Designing a minibinder for a DUF4252 domain-containing protein

How can a small helical protein cover greasy side chains without stranding the polar and charged groups between them? That is the problem posed by this mostly helical site on a DUF4252 domain-containing protein from Flavobacteriia bacterium. All structures and binding outcomes here are computer predictions, not measurements.

Target: MKNLASFLLLLLSFHSTGQGLKLTNAIVIAQFERPEDRYTIELNTTQILSNLGIKAQPSLNFLKQGANINNLTSDSLRENIKAKGYDTYLFVNVKGYDRKFKVSKAKINVSEILERESIYKIYRDESTSISFEFLFFKNNEMIFSDLIKVSNISNRDAVIKKYRKVLEARAQKKWIN

Starting binder: MSIVDEIFKEFNKISPEFISELTKLIFAIAEKGSDSEEGKKIMDLIIKVYRAFDDVQDALLALR

The two are predicted to dock like this:
């Protein structure tokens, strides 16, 4: 009893310590109001992950702008993506502007995230900071979530430049190991 | 160092700059009306250019 309880507590500690994601692959899906923001975030995020040795593609390679995003849960597309060596969806969203945000502890399934309509832009006039949310899914289950804040922004170019820098550092620190 | 490793090293130097230029182009098109039929066609071509660029990286990784 006492040794079994200690062992179970140890297993729970491993599960609850936020062990590294060890990301090996990702299909990057950016959820934004404007097509240009989706293009920009997917391409820049994918390139950064690829530079870090993570096999990555933008969802634009599988699902053109304006297509029904729910196709990402279809068996045929998922099997095609899996055959190419991908089993992880990475959703990139805006959490908000100008405030501190925390990573949500709530688990959601992929259908719930796909039902969201994004009203966010990568830059909103007069904003000085923006927080991006990263949700990782395998087998339609959320396995990890993370958040980065990009500060001291004055225009869209500044957001993208700083996004790249902050994302690369965060992914190298938290997502590879 | 193999020739594939050397090419991959050069690719990694170029890819951030290439994506930076594609990003500038995406914004320039968005300012001219990205939701026009011409804008949509040009955006489609940009994604195809990125896909071709990404295919080079995939090929280099497979050859290592």
């Amino acid at each position: 009893m006492k040794n079994l309880a200690s062992f179970l507590l140890l297993l729970l500690s491993f599960h609850s310590t936020g062990q590294g994601l060890k990301l090996t692959n990702a299909i990057v899906i950016a959820q934004f109001e404007r097509p240009e923001d989706r293009y920009t975030i997917e391409l820049n995020t994918t390139q950064i992950l690829s530079n870090l040795g993570i096999k990555a593609q933008p969802s634009l390679n599988f699902l053109k702008q304006g297509a029904n995003i729910n196709n990402l849960t279809s068996d045929s597309l998922r099997e095609n993506i899996k055959a190419k060596g991908y089993d992880t969806y990475l959703f990139v969203n805006v959490k908000g502007y100008d405030r501190k945000f925390k990573v949500s502890k709530a688990k959601i399934n992929v259908s719930e995230i796909l039902e969201r309509e994004s009203i966010y832009k990568i830059y909103r006039d007069e904003s000085t900071s923006i927080s991006f949310e990263f949700l990782f899914f395998k087998n339609n289950e959320m396995i990890f979530s993370d958040l980065i804040k990009v500060s001291n922004i004055s225009n869209r170019d500044a957001v993208i430049k700083k996004y790249r820098k902050v994302l690369e550092a965060r992914a190298q620190k938290k997502w590879i190991n | 160092m193999s020739i594939v490793d050397e090419i991959f090293k050069e690719f990694n130097k170029i890819s951030p700059e290439f994506i930076s230029e594609l990003t500038k182009l995406i914004f320039a098109i968005a300012e001219k009306g990205s939701d026009s039929e011409e804008g949509k066609k040009i955006m489609d071509l940009i994604i195809k250019v990125y896909r071709a660029f990404d295919d080079v990286q995939d090929a280099l990784l497979a050859l290592r």

The 64-residue binder meets the target with two helices. Every substitution is in the binder, and each step is compared with the running best, initially the starting design.

Step 1. Q: If F8Y were made in helix 1, would predicted binding suffer? A: No, it would improve, and F8Y is carried forward. Phe8 has no lasting target contact, while the tyrosine, with its added hydroxyl, just grazes target Ser50. Binder Ser15 loses its hydrogen bonds to target Gln47 and Asn51, so the contacts do not explain the gain.

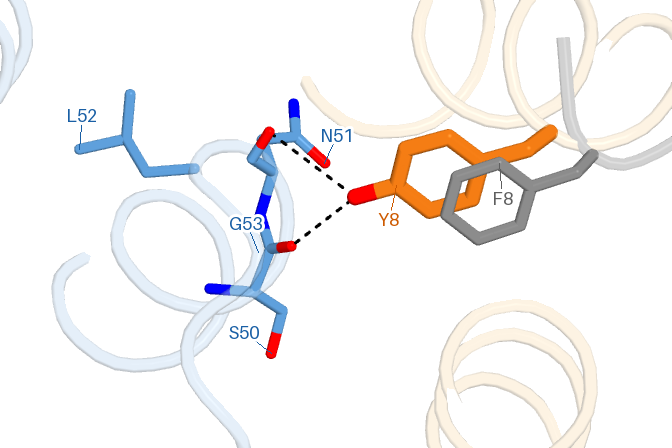
F8Y near target Ser50 and Asn51, with the old side chain gray, the new one orange and target residues blue. In every panel, a dashed line is a polar contact in that particular model; the text follows the consensus of the predictions, so the two can differ.

Step 2. Q: For predicted binding, is I26R in helix 1 with Q57S in helix 2 an upgrade or a downgrade? A: A large downgrade, and the variant cannot be placed reliably. In the running best, Ile26 rests against target Glu36 and Tyr39, and binder Gln57 hydrogen-bonds to target Asn51. A long, charged arginine may suit that snug spot poorly despite the nearby glutamate, but neither substitution is tested alone.

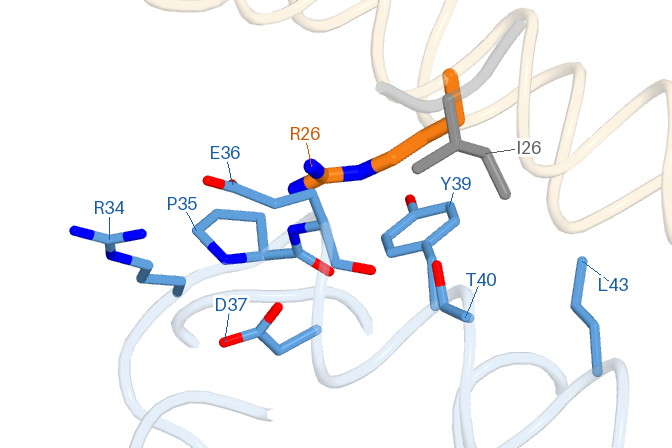
I26R overlaid on the earlier pose, near target Glu36, Tyr39 and Thr40.

Step 3. Q: Is my colleague right that F27L in helix 1 with Y50D in helix 2 is predicted to bind more poorly than the running best? A: Yes, far more poorly, with no dependable binding arrangement. Binder Phe27 normally lies among target Glu36, Thr40, Ile122, Arg156 and Ile160, while Tyr50 covers target Leu43, Thr46 and Pro58. Both rings disappear, and aspartate's charge is probably costly beside such nonpolar surface.

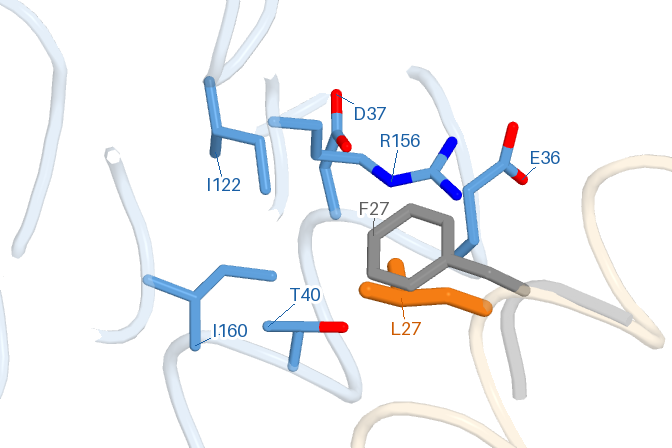
F27L overlaid on the earlier pose, near target Ile122, Arg156 and Ile160.

Step 4. Q: Would modelled binding suffer if D54N were made in helix 2? A: No, it would hold steady, and the running best stays. Asp54 only brushes target Ser50, Ala56, Gln57 and Asn61. Asparagine hydrogen-bonds to the backbone of target Ala56, but that bond may do little more than replace one to water.

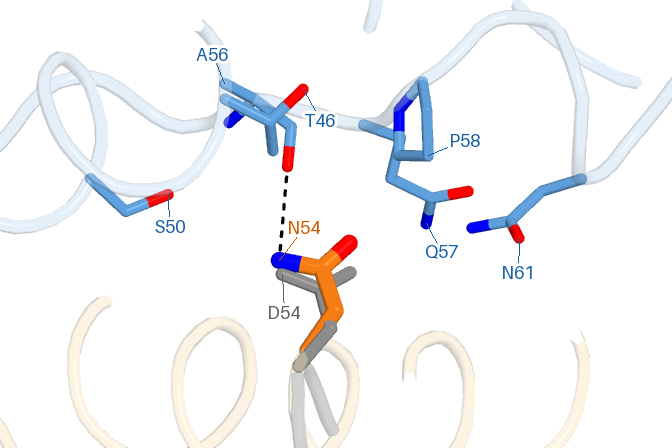
D54N near target Ser50, Ala56 and Gln57.

Step 5. Q: Is F27L alone a predicted upgrade or downgrade? A: A downgrade. Of the phenylalanine's target partners, leucine keeps only Arg156, suggesting that it is too short to fill the space. The loss is milder than in step 3, so Y50D evidently adds harm there.

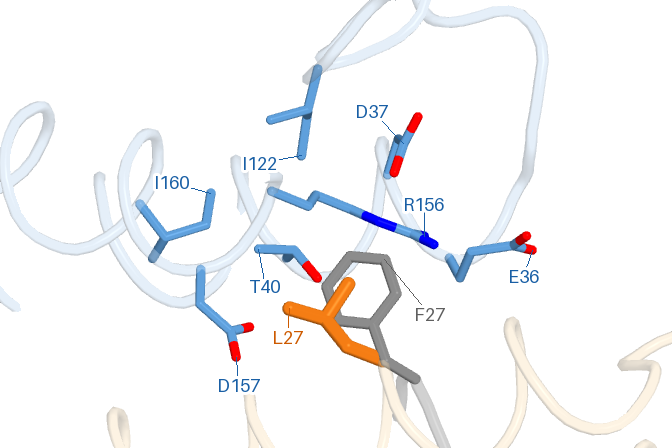
F27L near target Thr40, Ile122, Arg156 and Ile160.

Step 6. Q: My colleague expects N12H in helix 1 with R51N in helix 2 to weaken binding. Does the prediction agree? A: No, binding is predicted to strengthen, and both are carried forward. His12 touches target Asn51, as the asparagine did. The binder's new Asn51 keeps the arginine's hydrogen bond to target Asn61 with a shorter, neutral side chain. Binder Tyr50 leaves target Pro58 for Gln47, bonding to its backbone. The helices may sit better, but neither substitution can claim the credit alone.

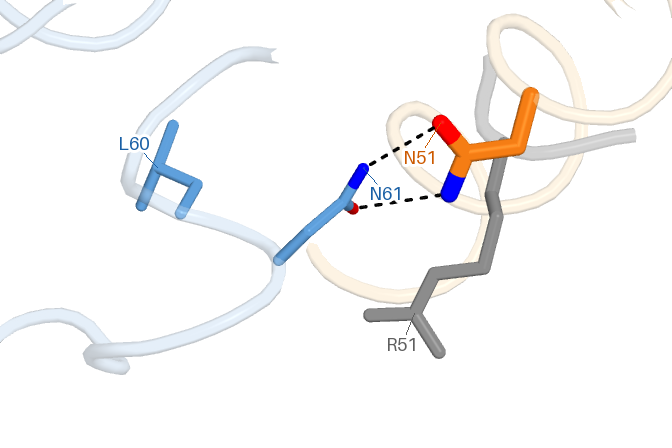
R51N beside target Leu60 and Asn61.

Step 7. Q: If T23Q in helix 1 and Y50S were made, would predicted binding suffer? A: Yes, severely. Binder Gln23 preserves threonine's hydrogen bond to target Asn44 and contact with Ile160, and adds Thr40. Serine at binder position 50 keeps only target Leu43, losing Thr46 and Gln47, and binder Phe27 parts from target Ile122. Losing the ring is a plausible cause, though glutamine may contribute.

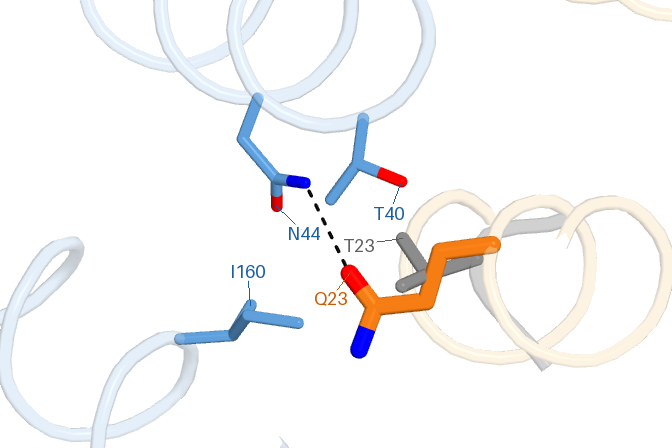
T23Q near target Thr40, Asn44 and Ile160.

Step 8. Q: For computed binding, is H12N with K40E and D54F, both in helix 2, an upgrade or a downgrade? A: A downgrade. Binder Asn12 still touches target Asn51, and Glu40 merely skims target Gln65. Unlike aspartate, Phe54 spreads over target Leu43, Thr46, Gln47 and Pro58. The binder shifts, however, separating its Phe27, Ile47 and Tyr50 from target Ile122, Leu43 and Thr46 respectively. The new packing may not repay those losses.

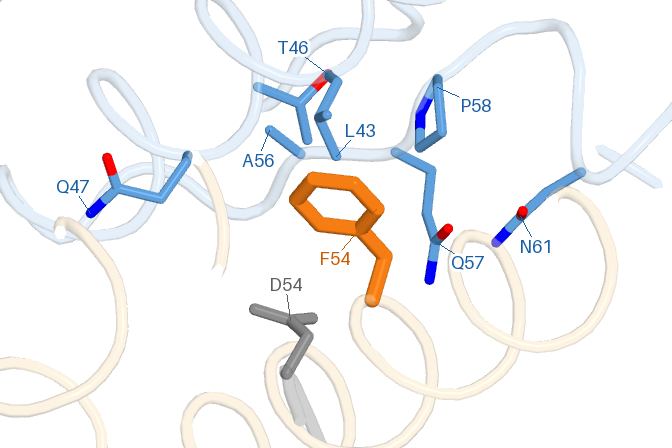
D54F near target Leu43, Thr46, Gln47 and Pro58.

Step 9. Q: Is it true, as my colleague thinks, that L61Y in helix 2 lowers predicted binding? A: No, binding is comparable, and the substitution is not kept. Neither leucine nor tyrosine makes lasting target contact, so in this pose the ring seems to have nothing to hold.

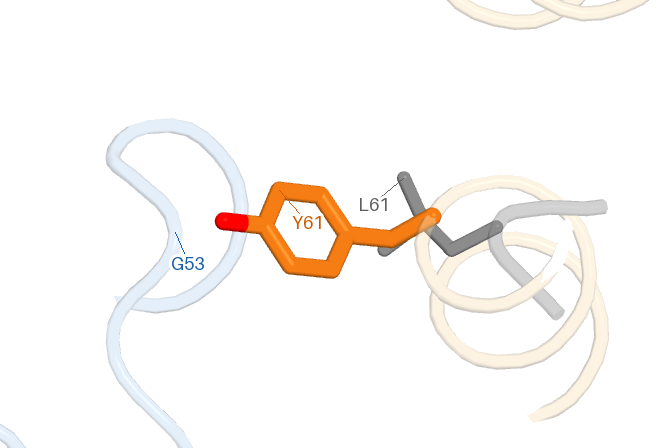
L61Y with target Gly53.

Step 10. Q: Would predicted binding suffer with D54F, Q57N and L61Y together in helix 2? A: No, it would hold steady, leaving the running best unchanged. The binder shifts, with Phe54 covering target Leu43, Thr46 and Pro58, Asn57 hydrogen-bonding to target Ser50, and Tyr61 reaching target Lys55. Binder Ile47 and Tyr50 again give up contacts, so gains and losses appear to cancel.

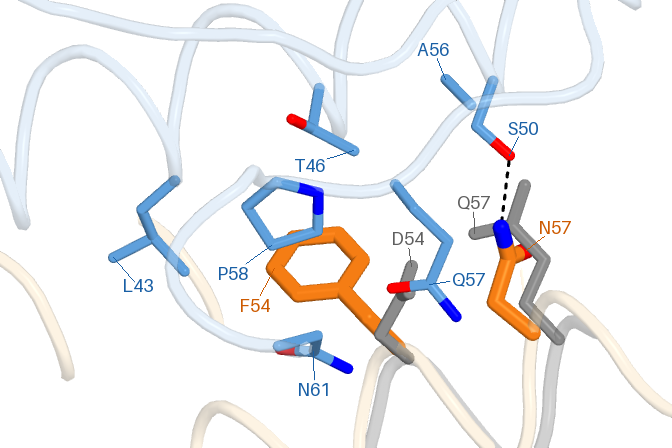
D54F and Q57N near target Leu43, Ser50 and Pro58, with the old binder overlaid on the new pose.

Step 11. Q: Is I47N with Y50M, both in helix 2, an upgrade or a downgrade in predicted binding? A: A large downgrade. Binder Asn47 stays against target Tyr39 and Leu60 and hydrogen-bonds to Asn61 and Lys64, but loses Leu43. Binder Met50 touches target Tyr39, Leu43, Pro58 and Leu60 while surrendering Thr46 and Gln47. Binder Asn51 also loses its bond to target Asn61. An amide on this greasy patch may be costly, although the two substitutions cannot be separated.

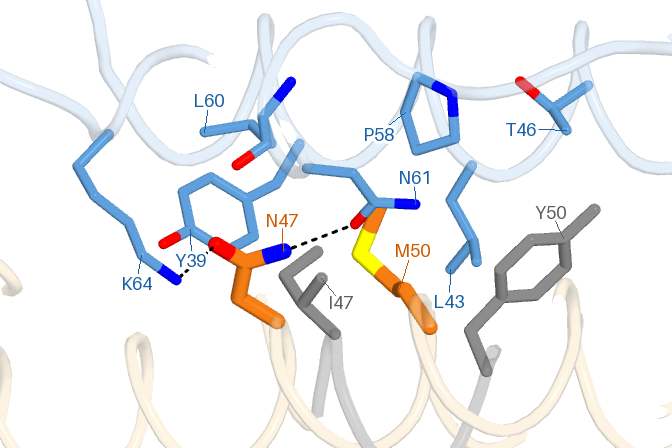
Y50M and I47N near target Tyr39, Leu43 and Leu60.

Step 12. Q: My colleague thinks I19V with F27M, both in helix 1, worsens modelled binding. Is that so? A: No, it is comparable, and neither is kept. Binder Val19 retains target Asn44 and Gln47 and adds Leu43. Binder Met27 loses target Glu36, Ile122 and Ile160 but holds Thr40 and Arg156. Flexible methionine may fit better than leucine does, or valine may compensate.

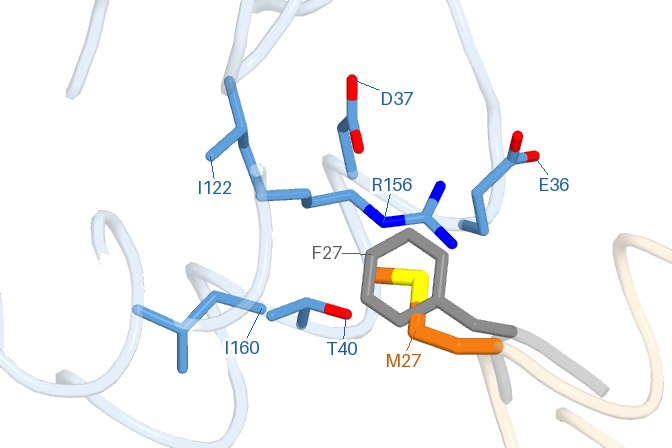
F27M near target Thr40, Arg156 and Ile160.

Step 13. Q: If D54F, D58E and L61Y were made in helix 2, would predicted binding suffer? A: No, it would improve, and all three are carried forward. The binder shifts, and Phe54 covers target Leu43, Thr46 and Pro58. Where Asp58 makes no lasting contact, the longer Glu58 forms a salt bridge with target Lys55 and hydrogen bonds with target Gln57 and Tyr86. Binder Tyr61 lies along target Lys55 and bonds to Ser50 and the Ala56 backbone. Comparison with step 10 suggests that adding Glu58, keeping binder Gln57, or both make this pose pay off.

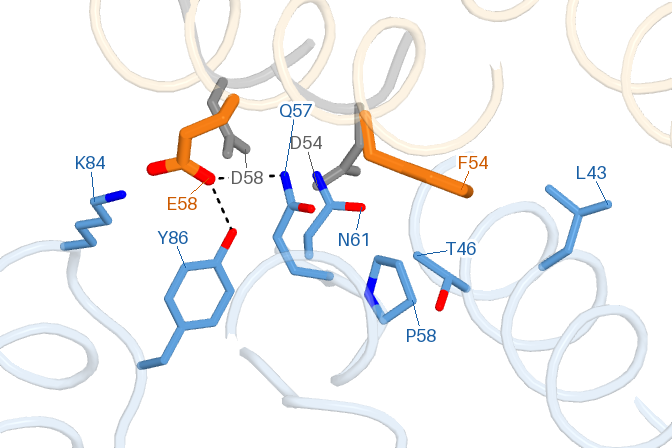
D54F and D58E near target Leu43, Pro58 and Tyr86, with the old binder overlaid on the new pose.

Step 14. Q: For predicted binding, is H12N with K40E and Y50A an upgrade or a downgrade? A: Neither; it is a sideways move and is not kept. Binder Asn12 holds target Asn51 but loses Ser50, and Glu40 stays off the interface. Binder Tyr50 by now touches target Tyr39, Leu43, Pro58 and Leu60, of which alanine keeps only Leu43. This tolerance contrasts with the earlier replacements, perhaps because binder Phe54 now covers much of the same patch.

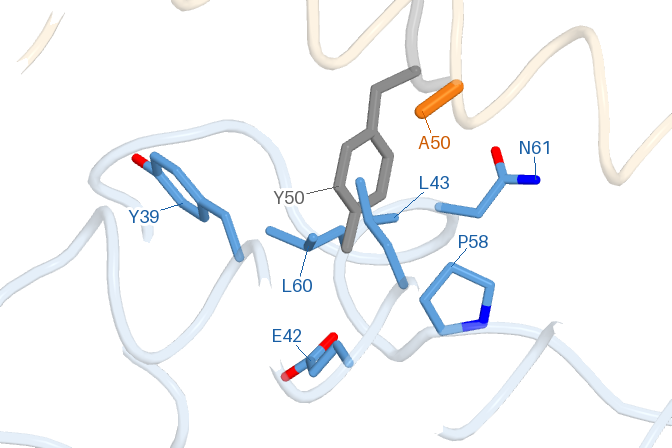
Y50A near target Tyr39, Leu43, Pro58 and Leu60.

Step 15. Q: Is my colleague right to expect poorer binding from I19S in helix 1? A: No, predicted binding is stronger, and I19S is carried forward. Serine keeps isoleucine's contacts with target Leu43 and Gln47 but drops Asn44. Binder Ser15 gains a hydrogen bond to target Asn51, and the backbone of binder Pro16 gains one to target Arg164. A smaller side chain may let the helix settle against these polar partners.

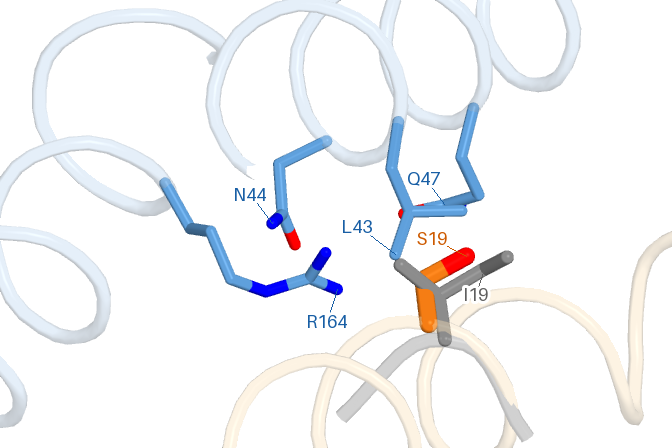
I19S near target Leu43, Asn44, Gln47 and Arg164.

Step 16. Q: Would computed binding suffer if A62D were made in helix 2? A: No, it would hold steady, and the running best stays. Alanine has no lasting contact, whereas aspartate forms a salt bridge with target Lys55, and binder Glu58 pairs with target Lys84. Helix 1 meanwhile loses hydrogen bonds to target Asn51 and Arg164, which may offset the gain.

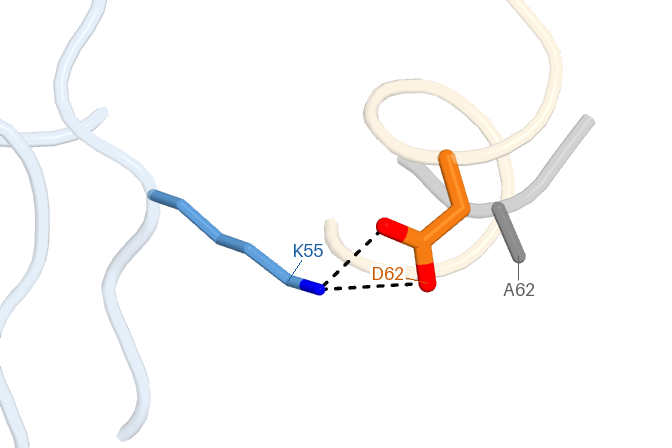
A62D beside target Lys55.

Step 17. Q: Is I47L in helix 2 a predicted upgrade or downgrade? A: Neither, and isoleucine stays. Leucine keeps target Tyr39 but loses Leu60, and binder Asn51 loses its bond to that leucine's backbone. Similar size and greasiness may be enough here.

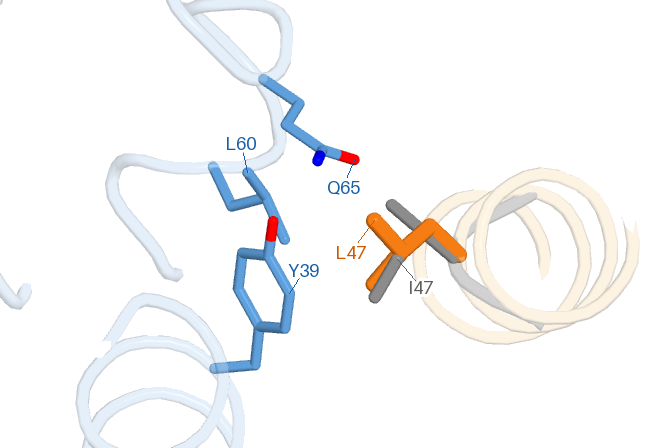
I47L near target Tyr39 and Leu60.

The overall best is the design from step 15, carrying F8Y, N12H, I19S, R51N, D54F, D58E and L61Y. It is predicted to bind far better than the starting design, and its interface is modelled with confidence.

Final binder: MSIVDEIYKEFHKISPEFSSELTKLIFAIAEKGSDSEEGKKIMDLIIKVYNAFFDVQEALYALR

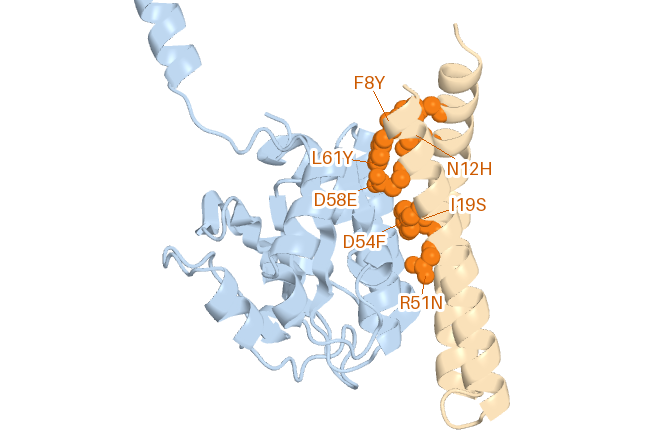
The final complex, with the target pale blue, the binder pale orange and side chains that differ from the start shown as orange spheres.

What does this target want? The predictions favor nonpolar cover for target Tyr39, Leu43, Pro58 and Leu60, supplied by an aliphatic side chain at binder position 47 and rings at 50 and 54. Tyr50 appears dispensable only in the later design that includes Phe54. Nearby, they favor keeping binder Ile26 against target Glu36 and Tyr39, and Phe27 among target Thr40, Ile122, Arg156 and Ile160, with methionine a possible substitute.

Around this core, the predictions favor hydrogen-bonding partners: binder His12 and Ser15 for target Ser50 and Asn51, binder Thr23 for target Asn44, binder Asn51 for target Asn61, and a small serine at 19. Binder Phe54, Glu58 and Tyr61 are favored as a set, with Gln57 retained. Tyr8 helps for reasons the contacts leave unclear.

The predictions disfavor leucine at binder position 27 and aspartate at 50. They also warn against arginine at 26, asparagine at 47, and serine or methionine at 50, though these appear only alongside other substitutions. An extra hydrogen bond or salt bridge at the rim does not by itself promise better predicted binding.